A binder at this site has to cover exposed hydrophobic side chains while satisfying the glutamates, lysine and backbone groups that lie among them. The surface is mostly helical and belongs to the peptidase S74 domain of Caenorhabditis elegans myelin regulatory factor homolog 1.

Target sequence: SDIRLKEAITERETAEAIENLLKLRVVDYRYKPEVADIWGLDEQQRHRTGLIAQELQAVLPDAVRDIGDYLTIDEGRVFYETVMATQQLCRMTGDLDSKI

Starting antibody Fv: VH: EVQLLESGGGLVQPGGSLRLSCAASGFTFRRHSMSWVRQAPGKGLEWVSSILQNPEFTYYADSVKGRFTISRDNSKNTLYLQMNSLRAEDTAVYYCARLEGYYTEDDDGGEVWGQGTTVTVSS VL: QAVLTQPASLSASPGASASLTCTLRSGINVGILSIYWYQQKPGSPPQYLLRYLSDSVKQQGSGVPSRFSGSKDASANAGILLISGLQSEDEADYYCMIVYQFRYVFGGGTKLTVL

Structure prediction before any mutation:
């Protein structure tokens, strides 16, 4: 979003980004029938690939919110962890390429 | 004062069952992931199973999946391991442990291991 | 192929240093994972020593002397436990461990003898 909406800007980097992602597992799942009925999901829409909020909470607690009845995932937080992990991998590969 | 005390080990025939218990004290049990780690006589450490703070989330080593069930009772501060269809290779000392590696809000002193309980599977 | 490989035994003299290695399987880069280290004396449960990801991200176990330290050898793809100023009570089995997708993986262990 636009810089004019933002304040207190600092660069974020974490040495643990790759390790955090490696602690997670990506799963295929389907929503329970009663959930699909409430949300109006057809059979194709019930099937998802993603993270389980309780597992994510054990790795990146700031990516998970408790909204009373359920935990929700801040997918933006996970996305930028992935960006940082990718950047870290690129720097590791670049270090190897720069050696003669 | 943080303690983990295992019980329920013993001698059992192949194909038999045992239930291990681990009594926890001195920390807020419900806020921690818990694990079972075993060690066969003269051998190294082998992770067996873990359970998150939410008891519905359980993980198993391939060697025990489908035969062992980890569970916890947070109101009794107790961790369990139900072992079914036991085999000779399950013979080991079984340790209850609070391992590092995952986030907890209760930063109360790292890893804790019990003294272990011995399971012998022999005909 | 084992995920973590440790030499079966190592000997060192009192007062010297011992360098225990924990080599990751090819295809897993040591630089991206914390290596956890444990000490186990005969008849006792393991005791957590330390975790090492990098010089800026590491943790010493409670009550563990500073003469125990971690490092990594990137060229050997290995974690290293350094024990300086060896004492007779350091004679023990030493295990490394990593955490991956809610699984814990231990090395086979190294028996350290202090002669």

The structures here are computed, so every effect on binding is a prediction, not a measurement. Numbering is sequential along each chain. Each candidate is made from, and compared with, the best design so far, called the template.

With light Gln101Met + Phe102Tyr, computed binding goes down. In the template's CDR-L3, Gln101 hydrogen-bonds to the backbone of target Leu22 and Leu24 and lies against target Arg25, while Phe102 rests on target Glu55. Methionine lacks glutamine's hydrogen-bonding amide, but the candidate has no reliable pose to show what each substitution does.

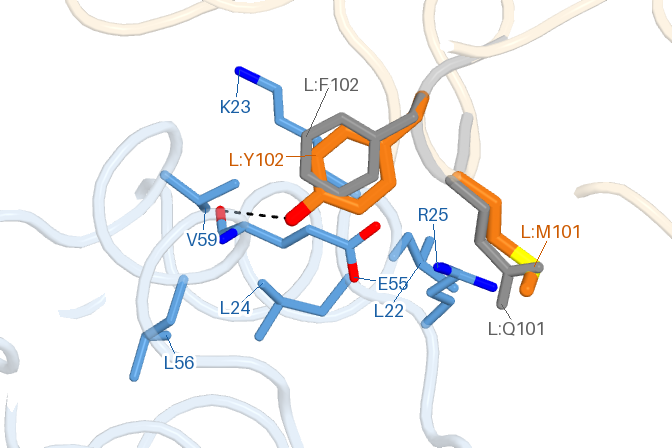
Light Gln101Met + Phe102Tyr, with old side chains gray, new ones orange, and target residues including Leu22, Arg25 and Glu55 blue. In every panel, a dashed line is a polar contact in that particular model; the discussion ignores those that don't recur across predictions.

Heavy Tyr103Trp is predicted to impair binding severely. This CDR-H3 tyrosine pairs its backbone with that of target Ala58 and covers target Ala58 and Pro61. The larger indole may not fit there, though its placement is uncertain.

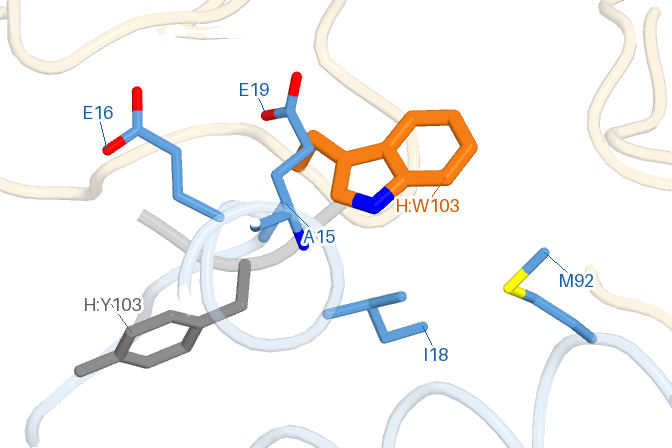
Heavy Tyr103Trp near target Glu16, Ile18 and Glu19, with the old binder overlaid on the new pose.

Predicted affinity is much lower for heavy Phe57Asp + light Ile32Phe. Heavy Phe57, in CDR-H2, lies on target Ile52 and Gln54, and light Ile32, in CDR-L1, meets target Ile18, Leu22 and Met92. A carboxylate beside target Ile52 could be costly, but the new contacts are unresolved and the two effects cannot be separated.

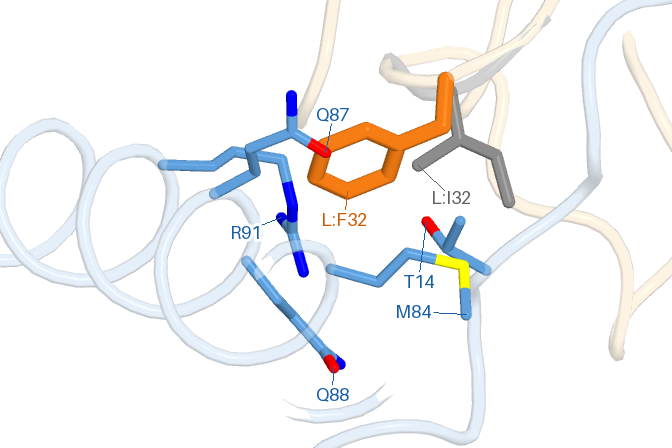
Light Ile32Phe near target Met84, Gln87 and Gln88, with the old binder overlaid on the new pose.

Heavy Phe57Val alone is predicted to diminish binding. Valine may be too short to replace the ring against target Ile52 and Gln54, although no dependable model confirms this.

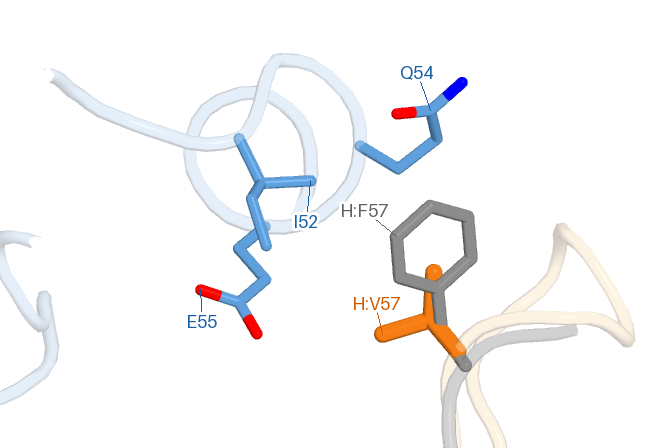
Heavy Phe57Val beside target Ile52, Gln54 and Glu55.

With light Phe102Tyr alone, computed binding goes down sharply. The only addition is a hydroxyl on the ring that contacts target Glu55. It might be crowded or buried without a partner, but the pose is too uncertain to tell.

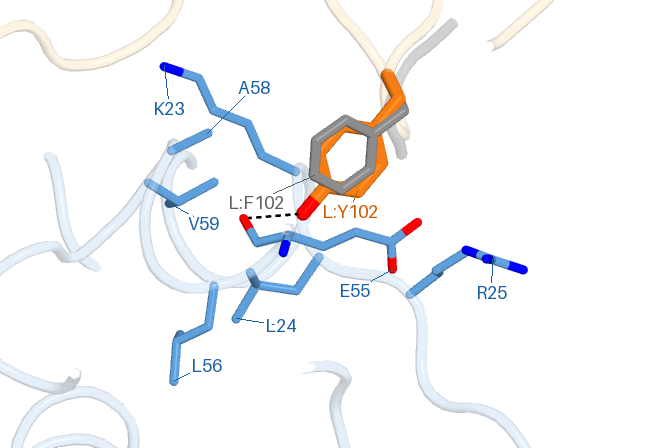
Light Phe102Tyr among target Leu24, Arg25, Glu55 and Ala58.

Light Asn29Ser + Ile32Ala is predicted to diminish binding greatly. In CDR-L1, Asn29 only grazes target Met92, whereas Ile32 covers the target's Ile18, Leu22 and Met92 patch. Losing that nonpolar cover is a plausible cause, though neither substitution is isolated and the complex is poorly defined.

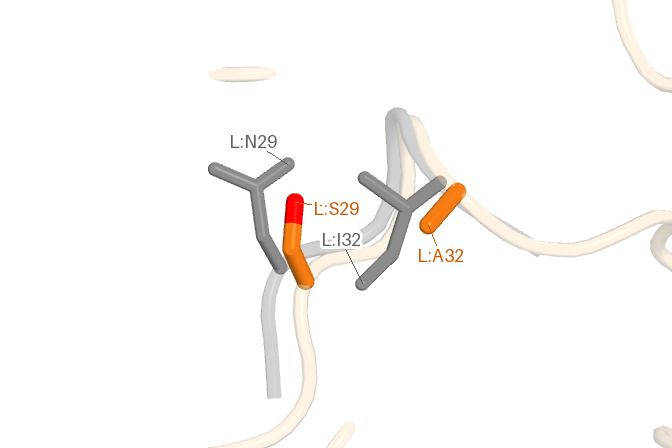
Light Asn29Ser + Ile32Ala, with the old binder overlaid on the new pose and no target residue near enough to draw.

For heavy Tyr102Val + light Val57Trp, predicted binding is strongly reduced. Heavy Tyr102 spans target Lys23, Ala58 and Val59, and light Val57, in CDR-L2, touches target Glu16. Either the lost ring or the added bulk could matter, and there is no trustworthy pose to decide between them.

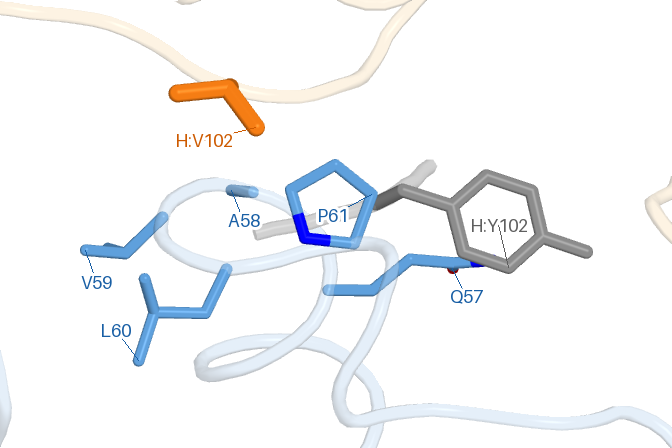
Heavy Tyr102Val near target Ala58, Val59 and Pro61, with the old binder overlaid on the new pose.

Heavy Asn54Gly + heavy Tyr103Asn + light Val57Ile gives lower predicted affinity. In the template, heavy Asn54 brushes target Gln54 and light Val57 meets target Glu16. The new arrangement is unclear, but asparagine probably cannot cover target Ala58 and Pro61 as heavy Tyr103 does.

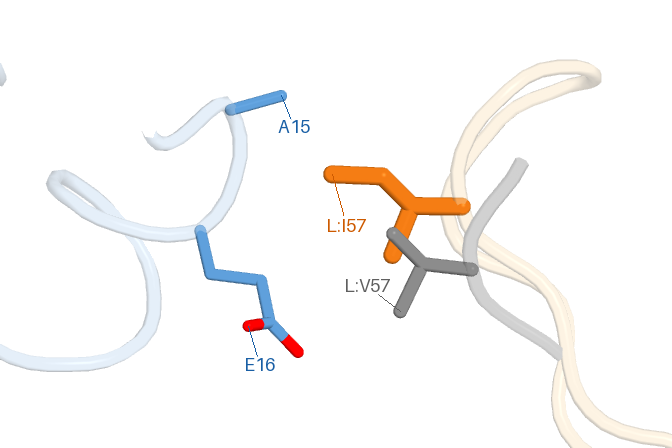
Light Val57Ile beside target Ala15 and Glu16.

Light Ile32Phe + Val99His is predicted to boost binding and becomes the template. Light Phe32 keeps target Ile18, Leu22 and Met92 and also reaches Leu89, which suggests fuller coverage of the hydrophobic patch. Light His99, in CDR-L3, meets target Lys23, where valine has no steady contact. Elsewhere, light Phe102 gains target Leu24 and Arg25, heavy Leu52 shifts from target Glu55 to Ala58, and heavy Tyr102 leaves target Lys23 and Val59.

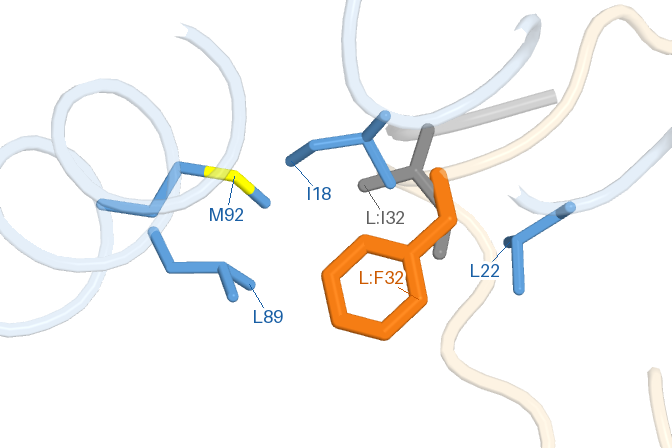
Light Ile32Phe among target Ile18, Leu22, Leu89 and Met92.

On this template, heavy Phe57Val leaves predicted binding essentially unchanged and is not kept. Valine holds target Gln54 but loses Ile52 and Glu55. Other residues may compensate: heavy Asn54 settles on target Gln54 and hydrogen-bonds to target Gln57, and light Phe102 reaches target Lys23.

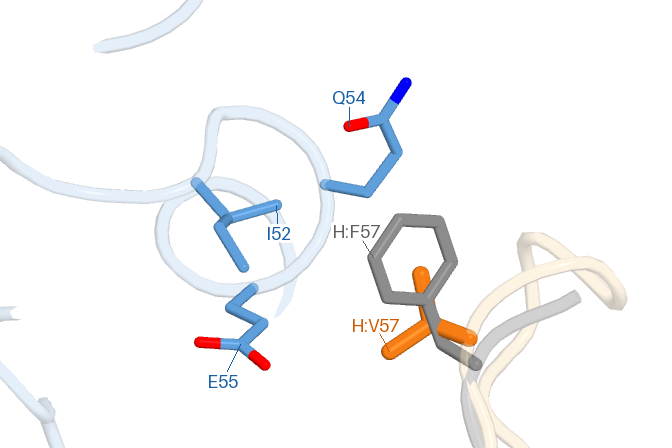
Heavy Phe57Val with target Ile52, Gln54 and Glu55.

With heavy Ser33Leu + light His99Val + light Gln101Thr, predicted binding is improved, and all three carry forward. Heavy position 33, in CDR-H1, has no steady target contact before or after. The restored light Val99 only grazes target Lys23, and light Thr101 keeps the backbone bond to target Leu22.

The gain may be indirect. Heavy Tyr102 returns to target Lys23 and hydrogen-bonds to its backbone, perhaps using room the histidine vacates. Heavy Leu52 moves back to target Glu55, which heavy Phe57 leaves, and light Phe102 loses target Leu24.

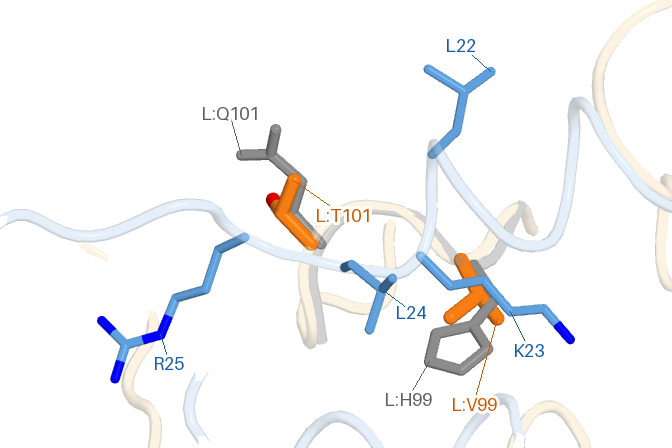
Light His99Val + Gln101Thr beside target Leu22, Lys23, Leu24 and Arg25.

In this background, heavy Phe57Val gives about the same predicted affinity, so the template stays. Contact with target Ile52 disappears and that with target Gln54 remains, where closer packing by heavy Asn54 may offset the loss.

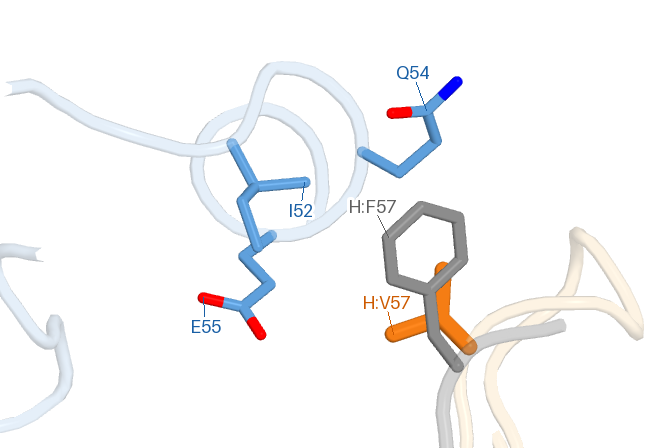
Heavy Phe57Val facing target Ile52, Gln54 and Glu55.

Light Arg51Asn + Thr101Tyr is predicted to impair binding greatly. Asparagine cannot reproduce the framework arginine's salt bridge to target Glu16, and tyrosine may crowd the backbone pairing between light position 101 and target Leu22. Without a reliable pose, both explanations are tentative.

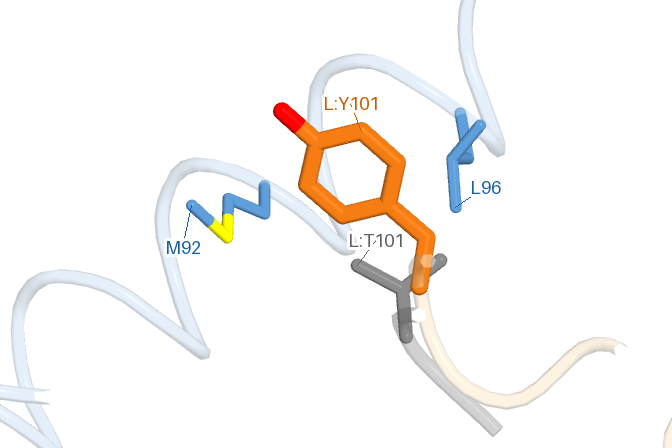
Light Thr101Tyr near target Met92 and Leu96, with the old binder overlaid on the new pose.

Computed binding holds about steady with heavy Phe57Ser + light Val57Ile, and the pair is not adopted. Serine gives up target Ile52 and scarcely reaches Gln54, while isoleucine adds target Ala15 to the Glu16 contact. Heavy Asn54 also closes on target Gln54, and light Thr101 gains a backbone bond to target Lys23, so gains and losses may cancel.

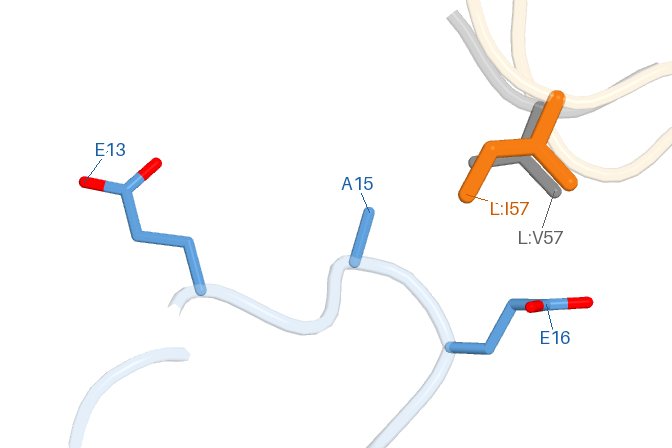
Light Val57Ile beside target Glu13, Ala15 and Glu16.

Heavy Asn54His + light Ser34His leaves predicted binding about unchanged, and the template stands. Heavy His54 lies more fully on target Gln54 and hydrogen-bonds to target Gln57. Light His34 preserves serine's hydrogen bonds to target Glu19 and adds packing against target Glu16 and Glu19. However, light Arg51 loses its salt bridge and light Leu33 slides from target Leu22 to Glu19, possibly offsetting the additions.

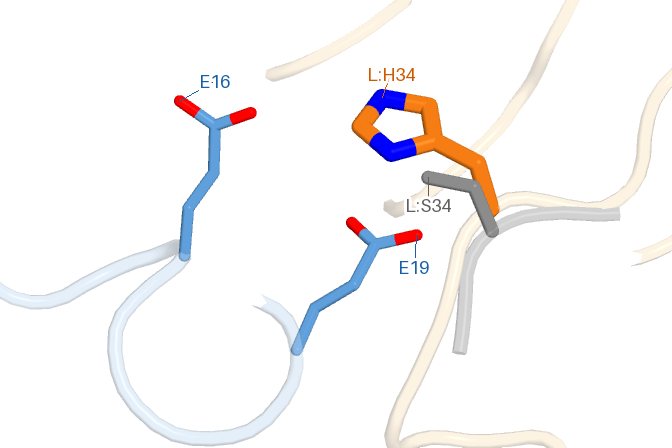
Light Ser34His beside target Glu16 and Glu19.

Predicted affinity is lower with heavy Glu56Asp + Gly101Ala + Asp107Gly. Heavy positions 56 and 107 make no steady target contact in either form, and Ala101 retains glycine's backbone hydrogen bond to target Lys23. Heavy Tyr103 loses its packing against target Ala58, while light Thr101 gains a backbone bond to target Lys23. Moving glycines around could alter CDR-H3's shape, but the contacts offer no clear explanation.

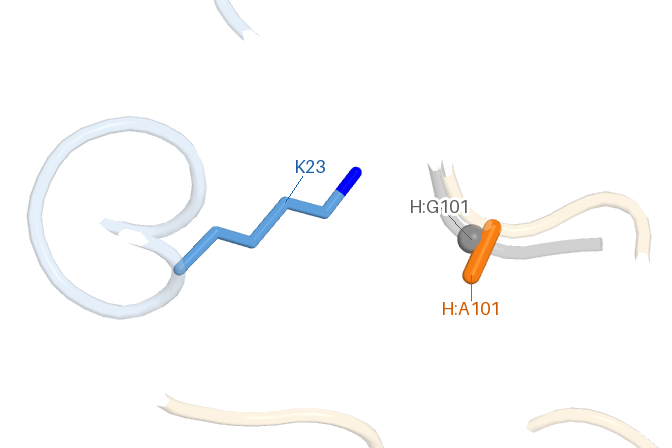
Heavy Gly101Ala beside target Lys23.

Heavy Phe57Ile is predicted to improve binding and enters the template. Isoleucine keeps target Gln54 and trades target Ile52 for Glu55. Its extra carbon may supply reach that valine lacks, since valine contacts only target Gln54 in the earlier models.

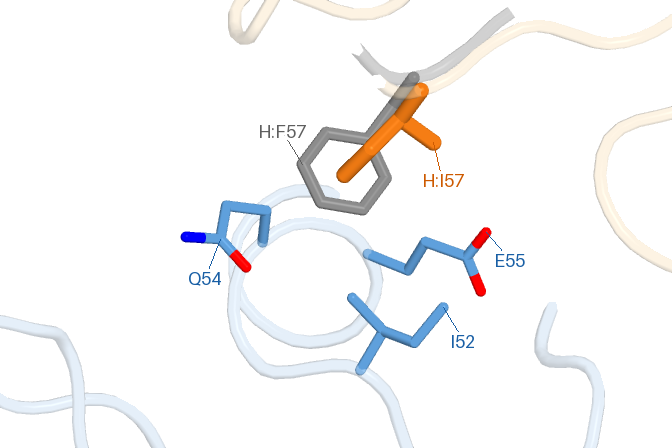
Heavy Phe57Ile beside target Ile52, Gln54 and Glu55.

With light Val57His + Thr101Ile, computed binding goes down. Histidine keeps target Glu16, adds target Glu13 and Ala15, and hydrogen-bonds to Glu13. Isoleucine retains the backbone bond to target Leu22 but loses target Arg25. That loss, or the cost of desolvating histidine, may outweigh the new contacts.

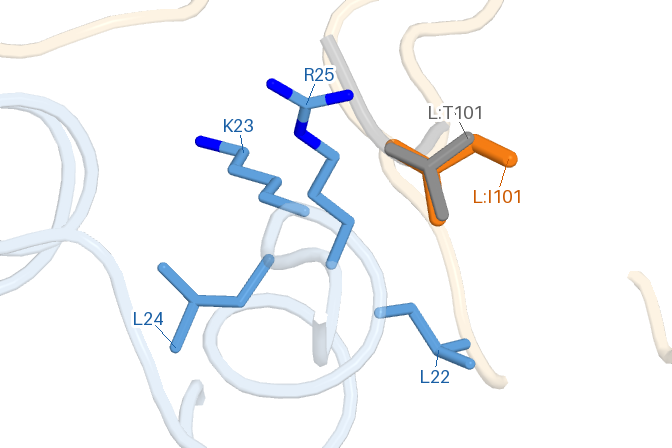
Light Thr101Ile beside target Leu22, Lys23, Leu24 and Arg25.

The best design overall carries heavy Ser33Leu + heavy Phe57Ile + light Ile32Phe + light Gln101Thr. Its predicted affinity is much higher than that of the starting Fv, and its interface is modelled with moderate confidence.

Final sequence: VH: EVQLLESGGGLVQPGGSLRLSCAASGFTFRRHLMSWVRQAPGKGLEWVSSILQNPEITYYADSVKGRFTISRDNSKNTLYLQMNSLRAEDTAVYYCARLEGYYTEDDDGGEVWGQGTTVTVSS VL: QAVLTQPASLSASPGASASLTCTLRSGINVGFLSIYWYQQKPGSPPQYLLRYLSDSVKQQGSGVPSRFSGSKDASANAGILLISGLQSEDEADYYCMIVYTFRYVFGGGTKLTVL

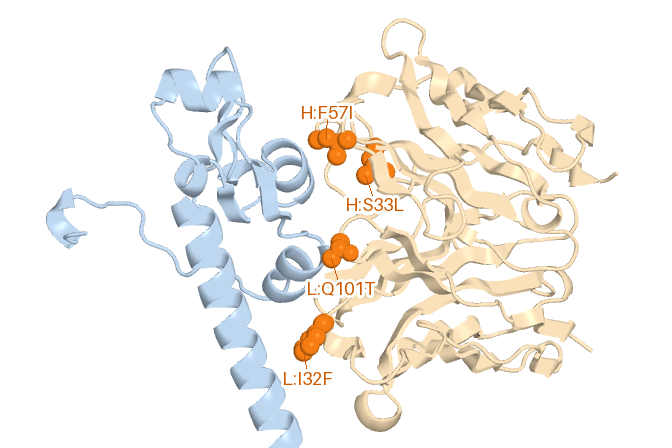
The final complex, with the target pale blue, the binder pale orange and side chains that differ from the start as orange spheres.

The predictions favor a large hydrophobic side chain, here phenylalanine, at light 32 over target Ile18, Leu22, Leu89 and Met92, although that substitution is never tested alone. They favor isoleucine at heavy 57 against target Gln54 and Glu55, phenylalanine at light 102 beside target Glu55, and tyrosines at heavy 102 and 103 across target Lys23, Ala58, Val59 and Pro61. Hydrogen bonds surround this packing, from heavy Tyr59 to target Glu55, light Ser34 to target Glu19, the backbone of heavy Gly101 to target Lys23, and the backbone of the small, polar light Thr101 to target Leu22.

The clearest things to avoid are tryptophan at heavy 103 and tyrosine at light 102, each of which sharply reduces predicted binding by itself. Combined substitutions argue more tentatively against shrinking light 32 or heavy 102 and 103, placing aspartate at heavy 57, or putting methionine, isoleucine or tyrosine at light 101. Extra contacts around target Glu13, Ala15 and Glu16 bring no net predicted gain in the combinations tried.